# Tuning a nanobody against a helix-turn-helix protein

The target is a helix-turn-helix domain-containing protein from Erysipelotrichales, possibly just one domain of it. Its binding site is mostly helical.

Target sequence: MSKTNKIKSLLALKGVKSVDYTYALGLSRPQALNTKYSRDAFSGDDLIRLAELTGTRLAFIDPRTREPLVLFEADDVKPKDTDD

Starting nanobody: QVQLVESGGGSVQAGGSLRLSCAASGNISDMVFLGWFRQAPGKEREGVAALFTSDGDLYYADSVKGRFTVSLDNAKNTVYLQMNSLKPEDTALYYCAALAQDSYDDDDALDVEIYWGQGTQVTVSA

Folding the sequences together gives this model.
Amino acid sequence: MSKTNKIKSLLALKGVKSVDYTYALGLSRPQALNTKYSRDAFSGDDLIRLAELTGTRLAFIDPRTREPLVLFEADDVKPKDTDD
Amino acid sequence: QVQLVESGGGSVQAGGSLRLSCAASGNISDMVFLGWFRQAPGKEREGVAALFTSDGDLYYADSVKGRFTVSLDNAKNTVYLQMNSLKPEDTALYYCAALAQDSYDDDDALDVEIYWGQGTQVTVSA
């Protein structure tokens, strides 16, 4: 299953629309998100923003214990850094 | 379209058990997940348990971990929720929920939707 399908599944499970994910990614129109969907092109920052939007956390989890080892936060998303 | 038929709800005393069933139309391999949500009076609908069909991963809400078990019978296209050690706070309308794989085939659709059953009442008395 692609990242796109997993993302759409999480959105549906949490009652969140792709329009809201579009704006959480800083995109101006849903067509820009649809392009990312069709290319399956999602960065770690995109997934962190998805987690924030859906009230979940992006994490690396120990597969044996199912406990989170490393969690990502909204503050981990890199701000636009084109000037410095 | 996916059709979902729940059964197995009822009344039980605290500490008791119930098993819910949900028969899904179509082939289970055509589903992304199958599972259960519940809605208590005056509360939002919440996810309880789900099974992701491609890899068998399971989801459980923290409030039911260790007490509820979701399972799948592929031959019958039926997902089950075994509810043990029931508490009065488990009282709710329980909905079968499905996300179908064919929802991704429309490249013009940005969102996929969960299909809902009509719900089955579970009442747990003290």

Nothing here is measured: all structures and binding effects are computational predictions. Numbering is sequential along each chain, with no antibody scheme, and residues are the binder's unless marked as the target's.

Initially, Phe33, Phe37 and Ile114 meet target Leu13, while the CDR3 loop extends across target Lys8, Ser9, Ser18 and Tyr37. Each trial mutates the incumbent, the best design so far.

## Trial 1: Y104L

Would Y104L count as affinity maturation?

Prediction: No, affinity stays flat, and the incumbent remains. In CDR3, leucine keeps tyrosine's contacts with target Asn5 and Lys8 but loses the hydrogen bond to target Ser9. That bond seems dispensable, though a new contact between Phe52 and target Leu13 may compensate.

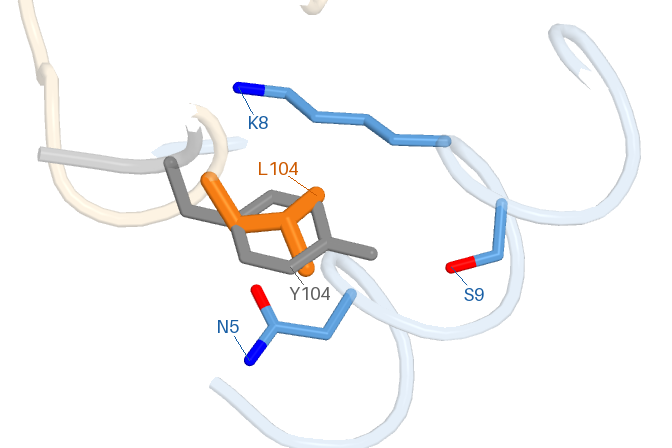
Y104L beside target Asn5, Lys8 and Ser9, with the old side chain gray, the new one orange and the target blue. These views use one predicted model apiece and draw its polar contacts as dashes; some don't hold up in repeat predictions, and the text doesn't count them.

## Trial 2: S54E

How would you characterise the binding outcome of S54E?

Prediction: Improved binding, making a new incumbent. Ser54 in CDR2 has no lasting contact, whereas the longer glutamate lies against target Met1 and hydrogen-bonds to its backbone, plausibly adding an anchor. The pose also shifts: Val32, Phe33 and Phe37 gain contacts, while Tyr104 and Leu110 lose some.

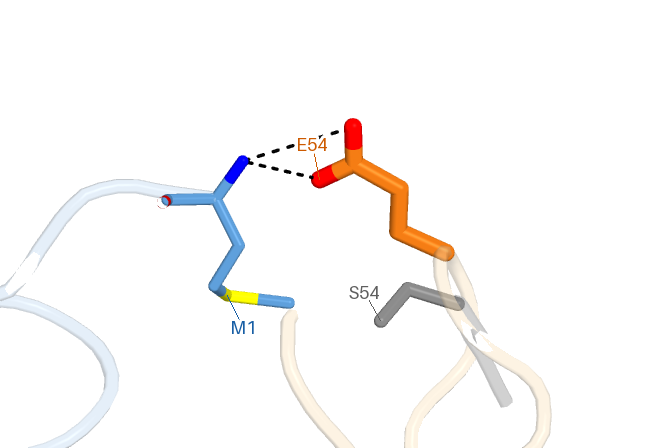
S54E beside target Met1.

## Trial 3: Y59W, D111Y, V112E, I114W

The budget covers only better binders. Does Y59W with D111Y, V112E and I114W qualify?

Prediction: It doesn't; binding goes down, and the set is dropped. Tyr59 in CDR2 loses its established setting against target Leu13, as does Val112 against target Lys8, because the variant cannot be placed reliably. Asp111 and Ile114 have only marginal contacts beforehand. The tryptophans may crowd the interface, but no mutation can be singled out.

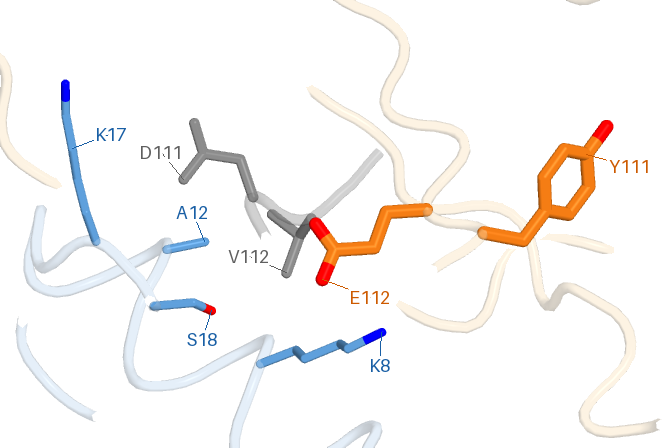
D111Y and V112E laid onto the earlier design's pose, near target Lys8, Ala12, Lys17 and Ser18.

## Trial 4: D55E, D107N, A109S

What consequence do D55E, D107N and A109S have for binding?

Prediction: Essentially none, so the incumbent stays. Glu55 turns a faint contact with target Lys6 into a salt bridge, Ser109 adds a backbone hydrogen bond to target Lys8, and position 107 still just grazes target Asn34. The new bonds may merely replace bonds to water.

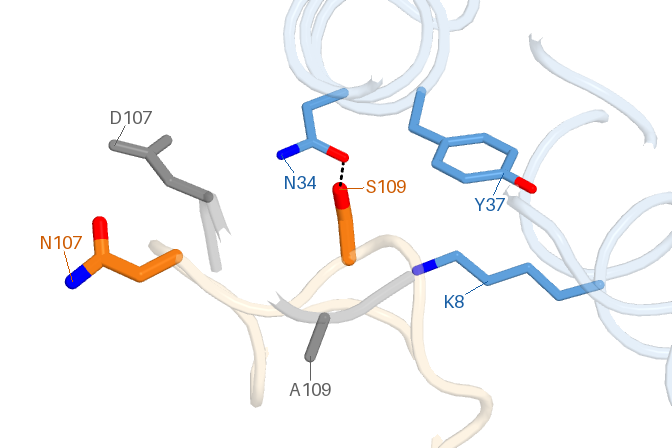
A109S and D107N near target Lys8, Asn34 and Tyr37, with the old binder laid onto the new pose.

## Trial 5: V32M, F52S, L99T

Would swapping the incumbent for the V32M, F52S, L99T variant improve our hit?

Prediction: No, a large setback, and the set is discarded. In the incumbent, Val32 meets target Met1 and Asn5, Phe52 covers target Ser9 and Leu13, and Leu99 touches target Ser9. The variant has no dependable pose. Two hydrophobic side chains become smaller and polar, probably thinning the packing, though individual effects are unresolved.

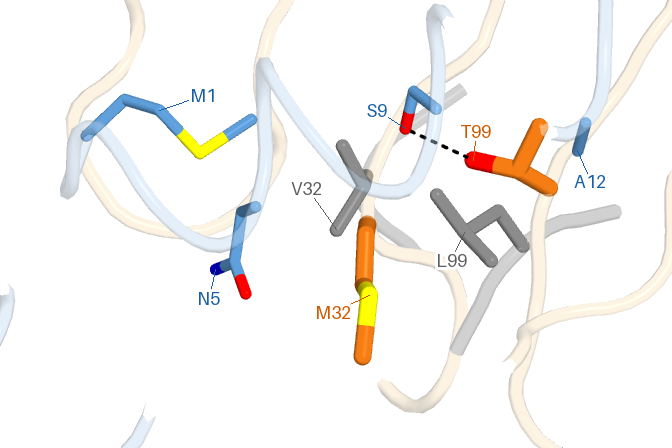
V32M and L99T near target Met1, Asn5, Ser9 and Ala12.

## Trial 6: F52S, D105Y, V112T

Are F52S, D105Y and V112T worth making together?

Prediction: Probably not; binding falls sharply, and the incumbent stands. The mutations replace the Phe52 ring over target Leu13, the Val112 contact with target Lys8, and an aspartate that only brushes target Asn34. No trustworthy pose emerges. F52S features in both steep declines, making it a suspect, but it is not tested alone.

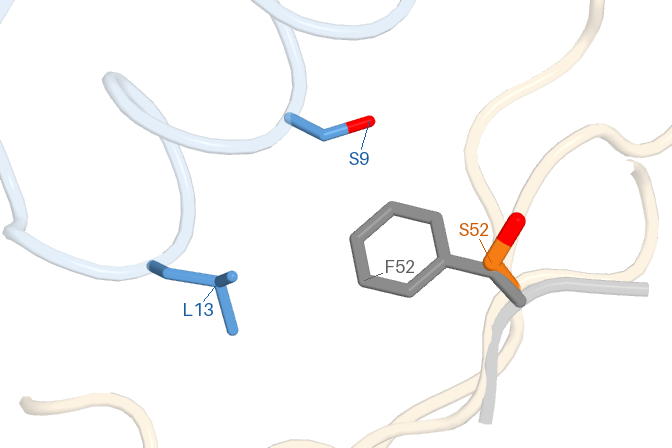
F52S beside target Ser9 and Leu13.

## Trial 7: D111Y

Does D111Y alone mature affinity?

Prediction: No, affinity is level, and Asp111 stays. Aspartate skims target Lys17 and Ser18; tyrosine skims target Lys8 instead, and Phe52 slips off target Leu13. Neither side chain engages much, and D111Y by itself does not account for trial 3.

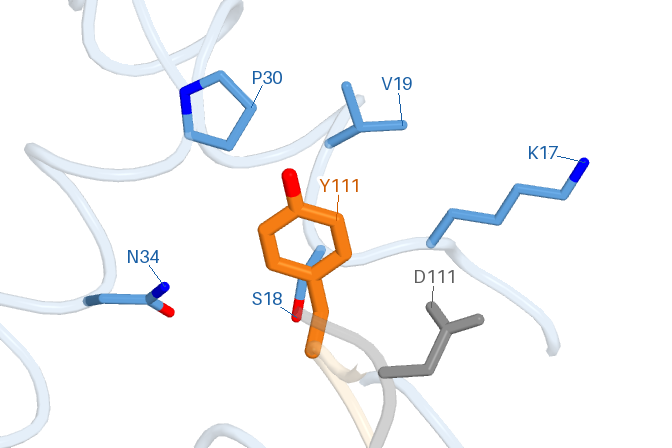
D111Y near target Lys17, Ser18, Val19, Pro30 and Asn34.

## Trial 8: L99M

How is the binding outcome of L99M best described?

Prediction: Improved binding, and the variant becomes the incumbent. In CDR3, leucine meets only target Ser9, while methionine also reaches target Lys8. Its flexible, unbranched chain probably fits along lysine's hydrocarbon stem. Tyr59 also gains contact with target Lys14.

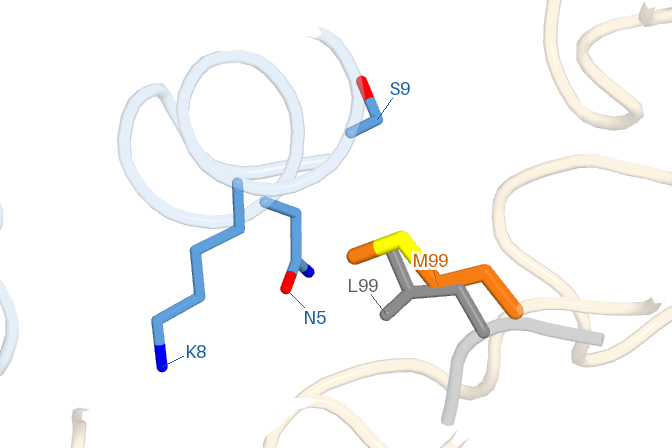
L99M beside target Asn5, Lys8 and Ser9.

## Trial 9: Y59D

If only better binders are funded, does Y59D qualify?

Prediction: It doesn't; binding drops steeply, so Tyr59 is retained. Its ring rests against target Leu13 and Lys14, and with aspartate the complex cannot be modelled reliably. A negative charge might seem to suit lysine, but the loss suggests that broad, nonpolar contact matters more here.

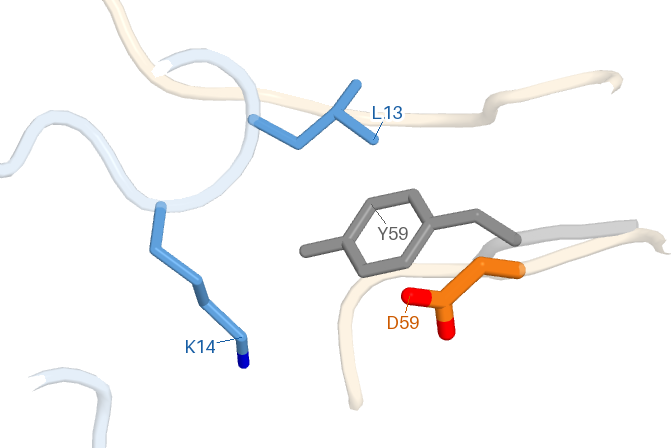
Y59D laid onto the earlier design's pose, beside target Leu13 and Lys14.

## Trial 10: D55G, D102Y, Y104L, L110G

What do D55G, D102Y, Y104L and L110G do to binding?

Prediction: Binding becomes stronger, and all four are carried forward. Tyr102 gives up aspartate's salt bridge with target Lys8 but spreads across target Thr4, Lys8, Tyr37 and Ser38, keeping the backbone hydrogen bond to target Asn5. Position 104 moves from target Ser2 to Ser38.

The glycines shed a weak contact with target Lys6 (position 55) and packing against target Asn34 and Tyr37 (position 110). The new ring is a plausible contributor, but the gain belongs to the set.

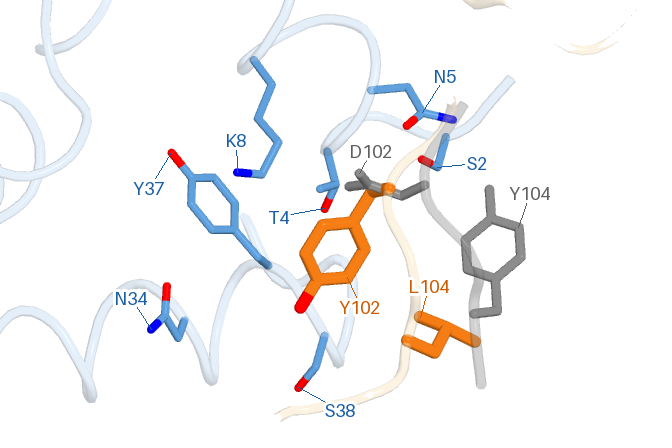
D102Y and Y104L among target Ser2, Thr4, Asn5, Lys8, Tyr37 and Ser38.

## Trial 11: S103T, A109T, V112P

Would the S103T, A109T, V112P variant make a better hit than the incumbent?

Prediction: Yes, an improvement, and it takes over. None of these CDR3 positions holds a stable contact beforehand. Now Pro112 presses against target Lys8, Thr109 grazes target Ser18 and Val19, and Thr103 remains uninvolved. Asp108 gains a backbone hydrogen bond to target Asn34. Proline and threonine restrict the backbone, so together they may steady the loop.

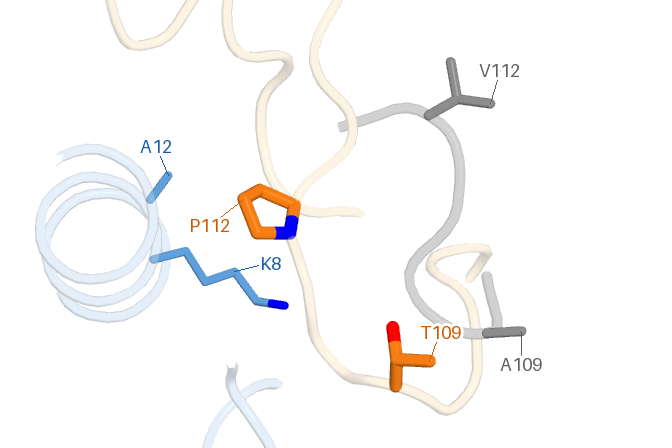
A109T and V112P near target Lys8 and Ala12, with the old binder laid onto the new pose.

## Trial 12: Q101I

Is Q101I worth trying?

Prediction: Not for binding; no change is expected, and Gln101 stays. Isoleucine loosens glutamine's contact with target Asn5, while the Gly110 backbone gains a hydrogen bond to target Ser18. These differences may cancel, or both may be minor.

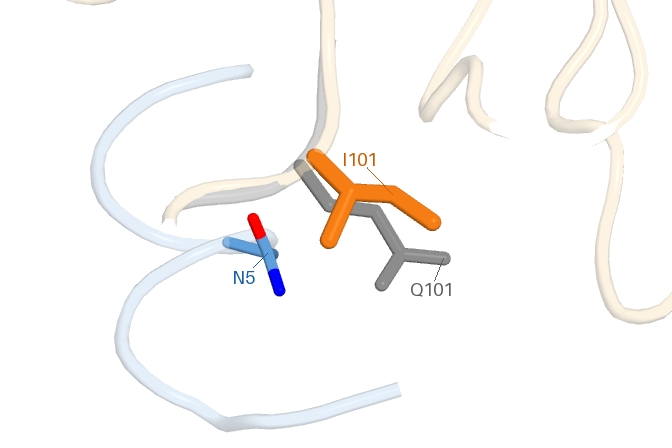
Q101I beside target Asn5.

## Trial 13: G110L

Would G110L be an affinity-maturing mutation?

Prediction: No, it erodes affinity, so Gly110 is kept. Leucine retains the backbone hydrogen bond to target Lys8, adds one to target Ser18, and contacts target Pro30, Leu33, Asn34 and Tyr37. However, Asp108 loses its bond to target Asn34. The added contacts do not explain the decline; glycine may permit a better loop shape.

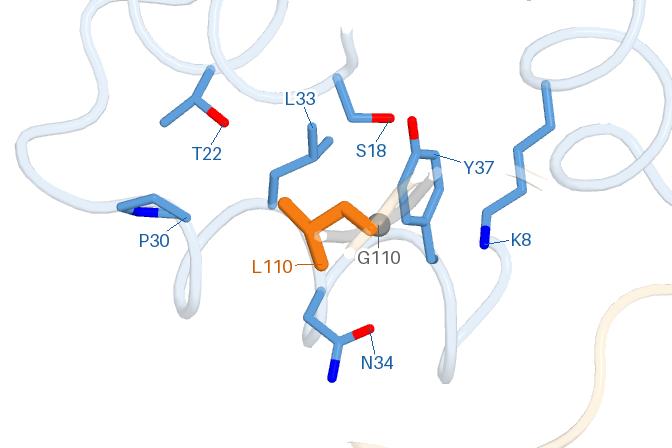
G110L among target Lys8, Ser18, Pro30, Leu33, Asn34 and Tyr37.

## Trial 14: L58T

How would you describe binding after L58T?

Prediction: Unchanged, leaving the incumbent in place. Neither side chain at this CDR2 position engages the target consistently, which probably explains the tolerance.

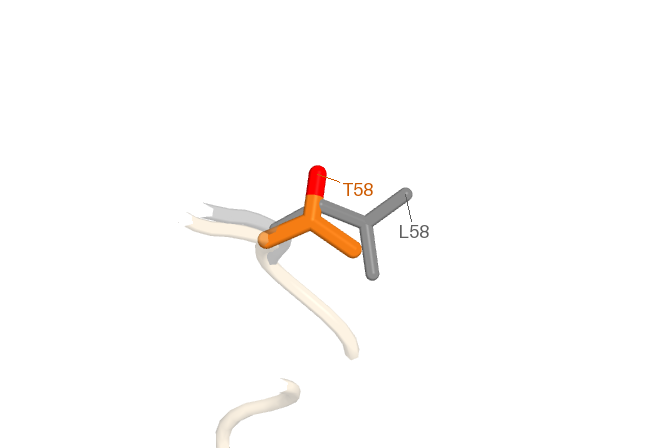
L58T, with no target residue close enough to be drawn.

## Trial 15: D108P

With money only for improved binders, does D108P qualify?

Prediction: It doesn't; binding is flat, and Asp108 remains. Both residues hydrogen-bond to target Asn34 through the backbone, suggesting that the aspartate's charge contributes little.

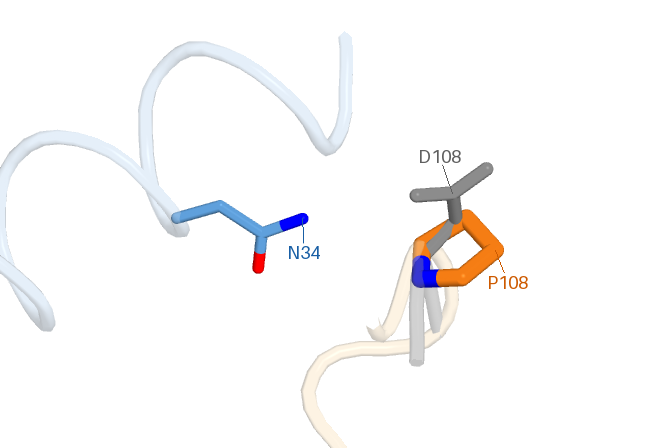
D108P beside target Asn34.

## Trial 16: M31F, F52Y, D57F, Q101P

What effect do M31F, F52Y, D57F and Q101P have on binding?

Prediction: Essentially none, so they are not adopted. Tyr52 preserves the ring's contacts with target Ser9 and Leu13, reaches target Met1 and hydrogen-bonds to target Ser9. Pro101 weakens the contact with target Asn5, and positions 31 and 57 stay disengaged. A ring at 52 seems sufficient, although opposing effects could be hidden.

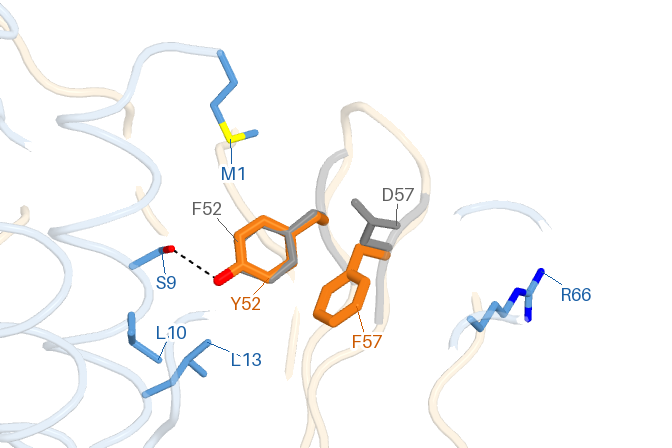
F52Y and D57F near target Met1, Ser9, Leu10, Leu13 and Arg66.

## The resulting design

The overall best comes from trial 11 and carries S54E, D55G, L99M, D102Y, S103T, Y104L, A109T, L110G and V112P. Its interface is confidently modelled, and it is predicted to bind far better than the starting nanobody.

Final sequence: QVQLVESGGGSVQAGGSLRLSCAASGNISDMVFLGWFRQAPGKEREGVAALFTEGGDLYYADSVKGRFTVSLDNAKNTVYLQMNSLKPEDTALYYCAAMAQYTLDDDDTGDPEIYWGQGTQVTVSA

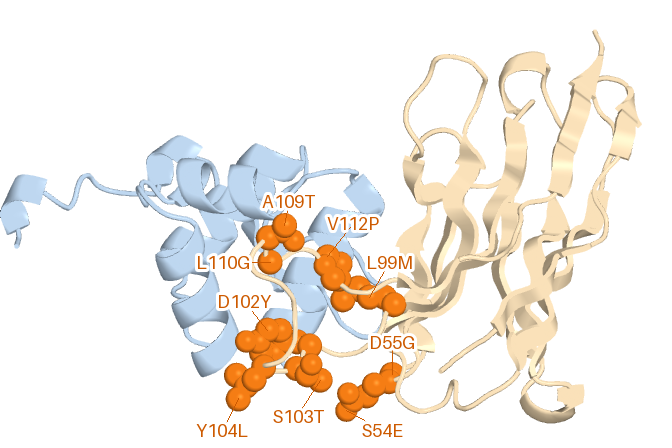
The final complex, with the target pale blue, the binder pale orange and side chains that differ from the start as orange spheres.

## What this target wants

The predictions favor hydrophobic cover around target Leu13, supplied by Phe33, Phe37, Ala50, Phe52 and Tyr59, with rings at 52 and 59. They favor glutamate at 54 to reach target Met1, and flexible methionine at 99 along target Lys8 and Ser9. Tyr102 and Pro112 also flank target Lys8, though each is supported only as part of a set. Gly110 is preferred over leucine in this loop, where positions 108, 110 and 111 form hydrogen bonds with target Asn34, Lys8 and Ser18, respectively.

The predictions disfavor aspartate at 59 and, less certainly, serine at 52. They also caution against judging a mutation by its new contacts alone, since extra salt bridges, hydrogen bonds and packing can all appear without a predicted gain in binding.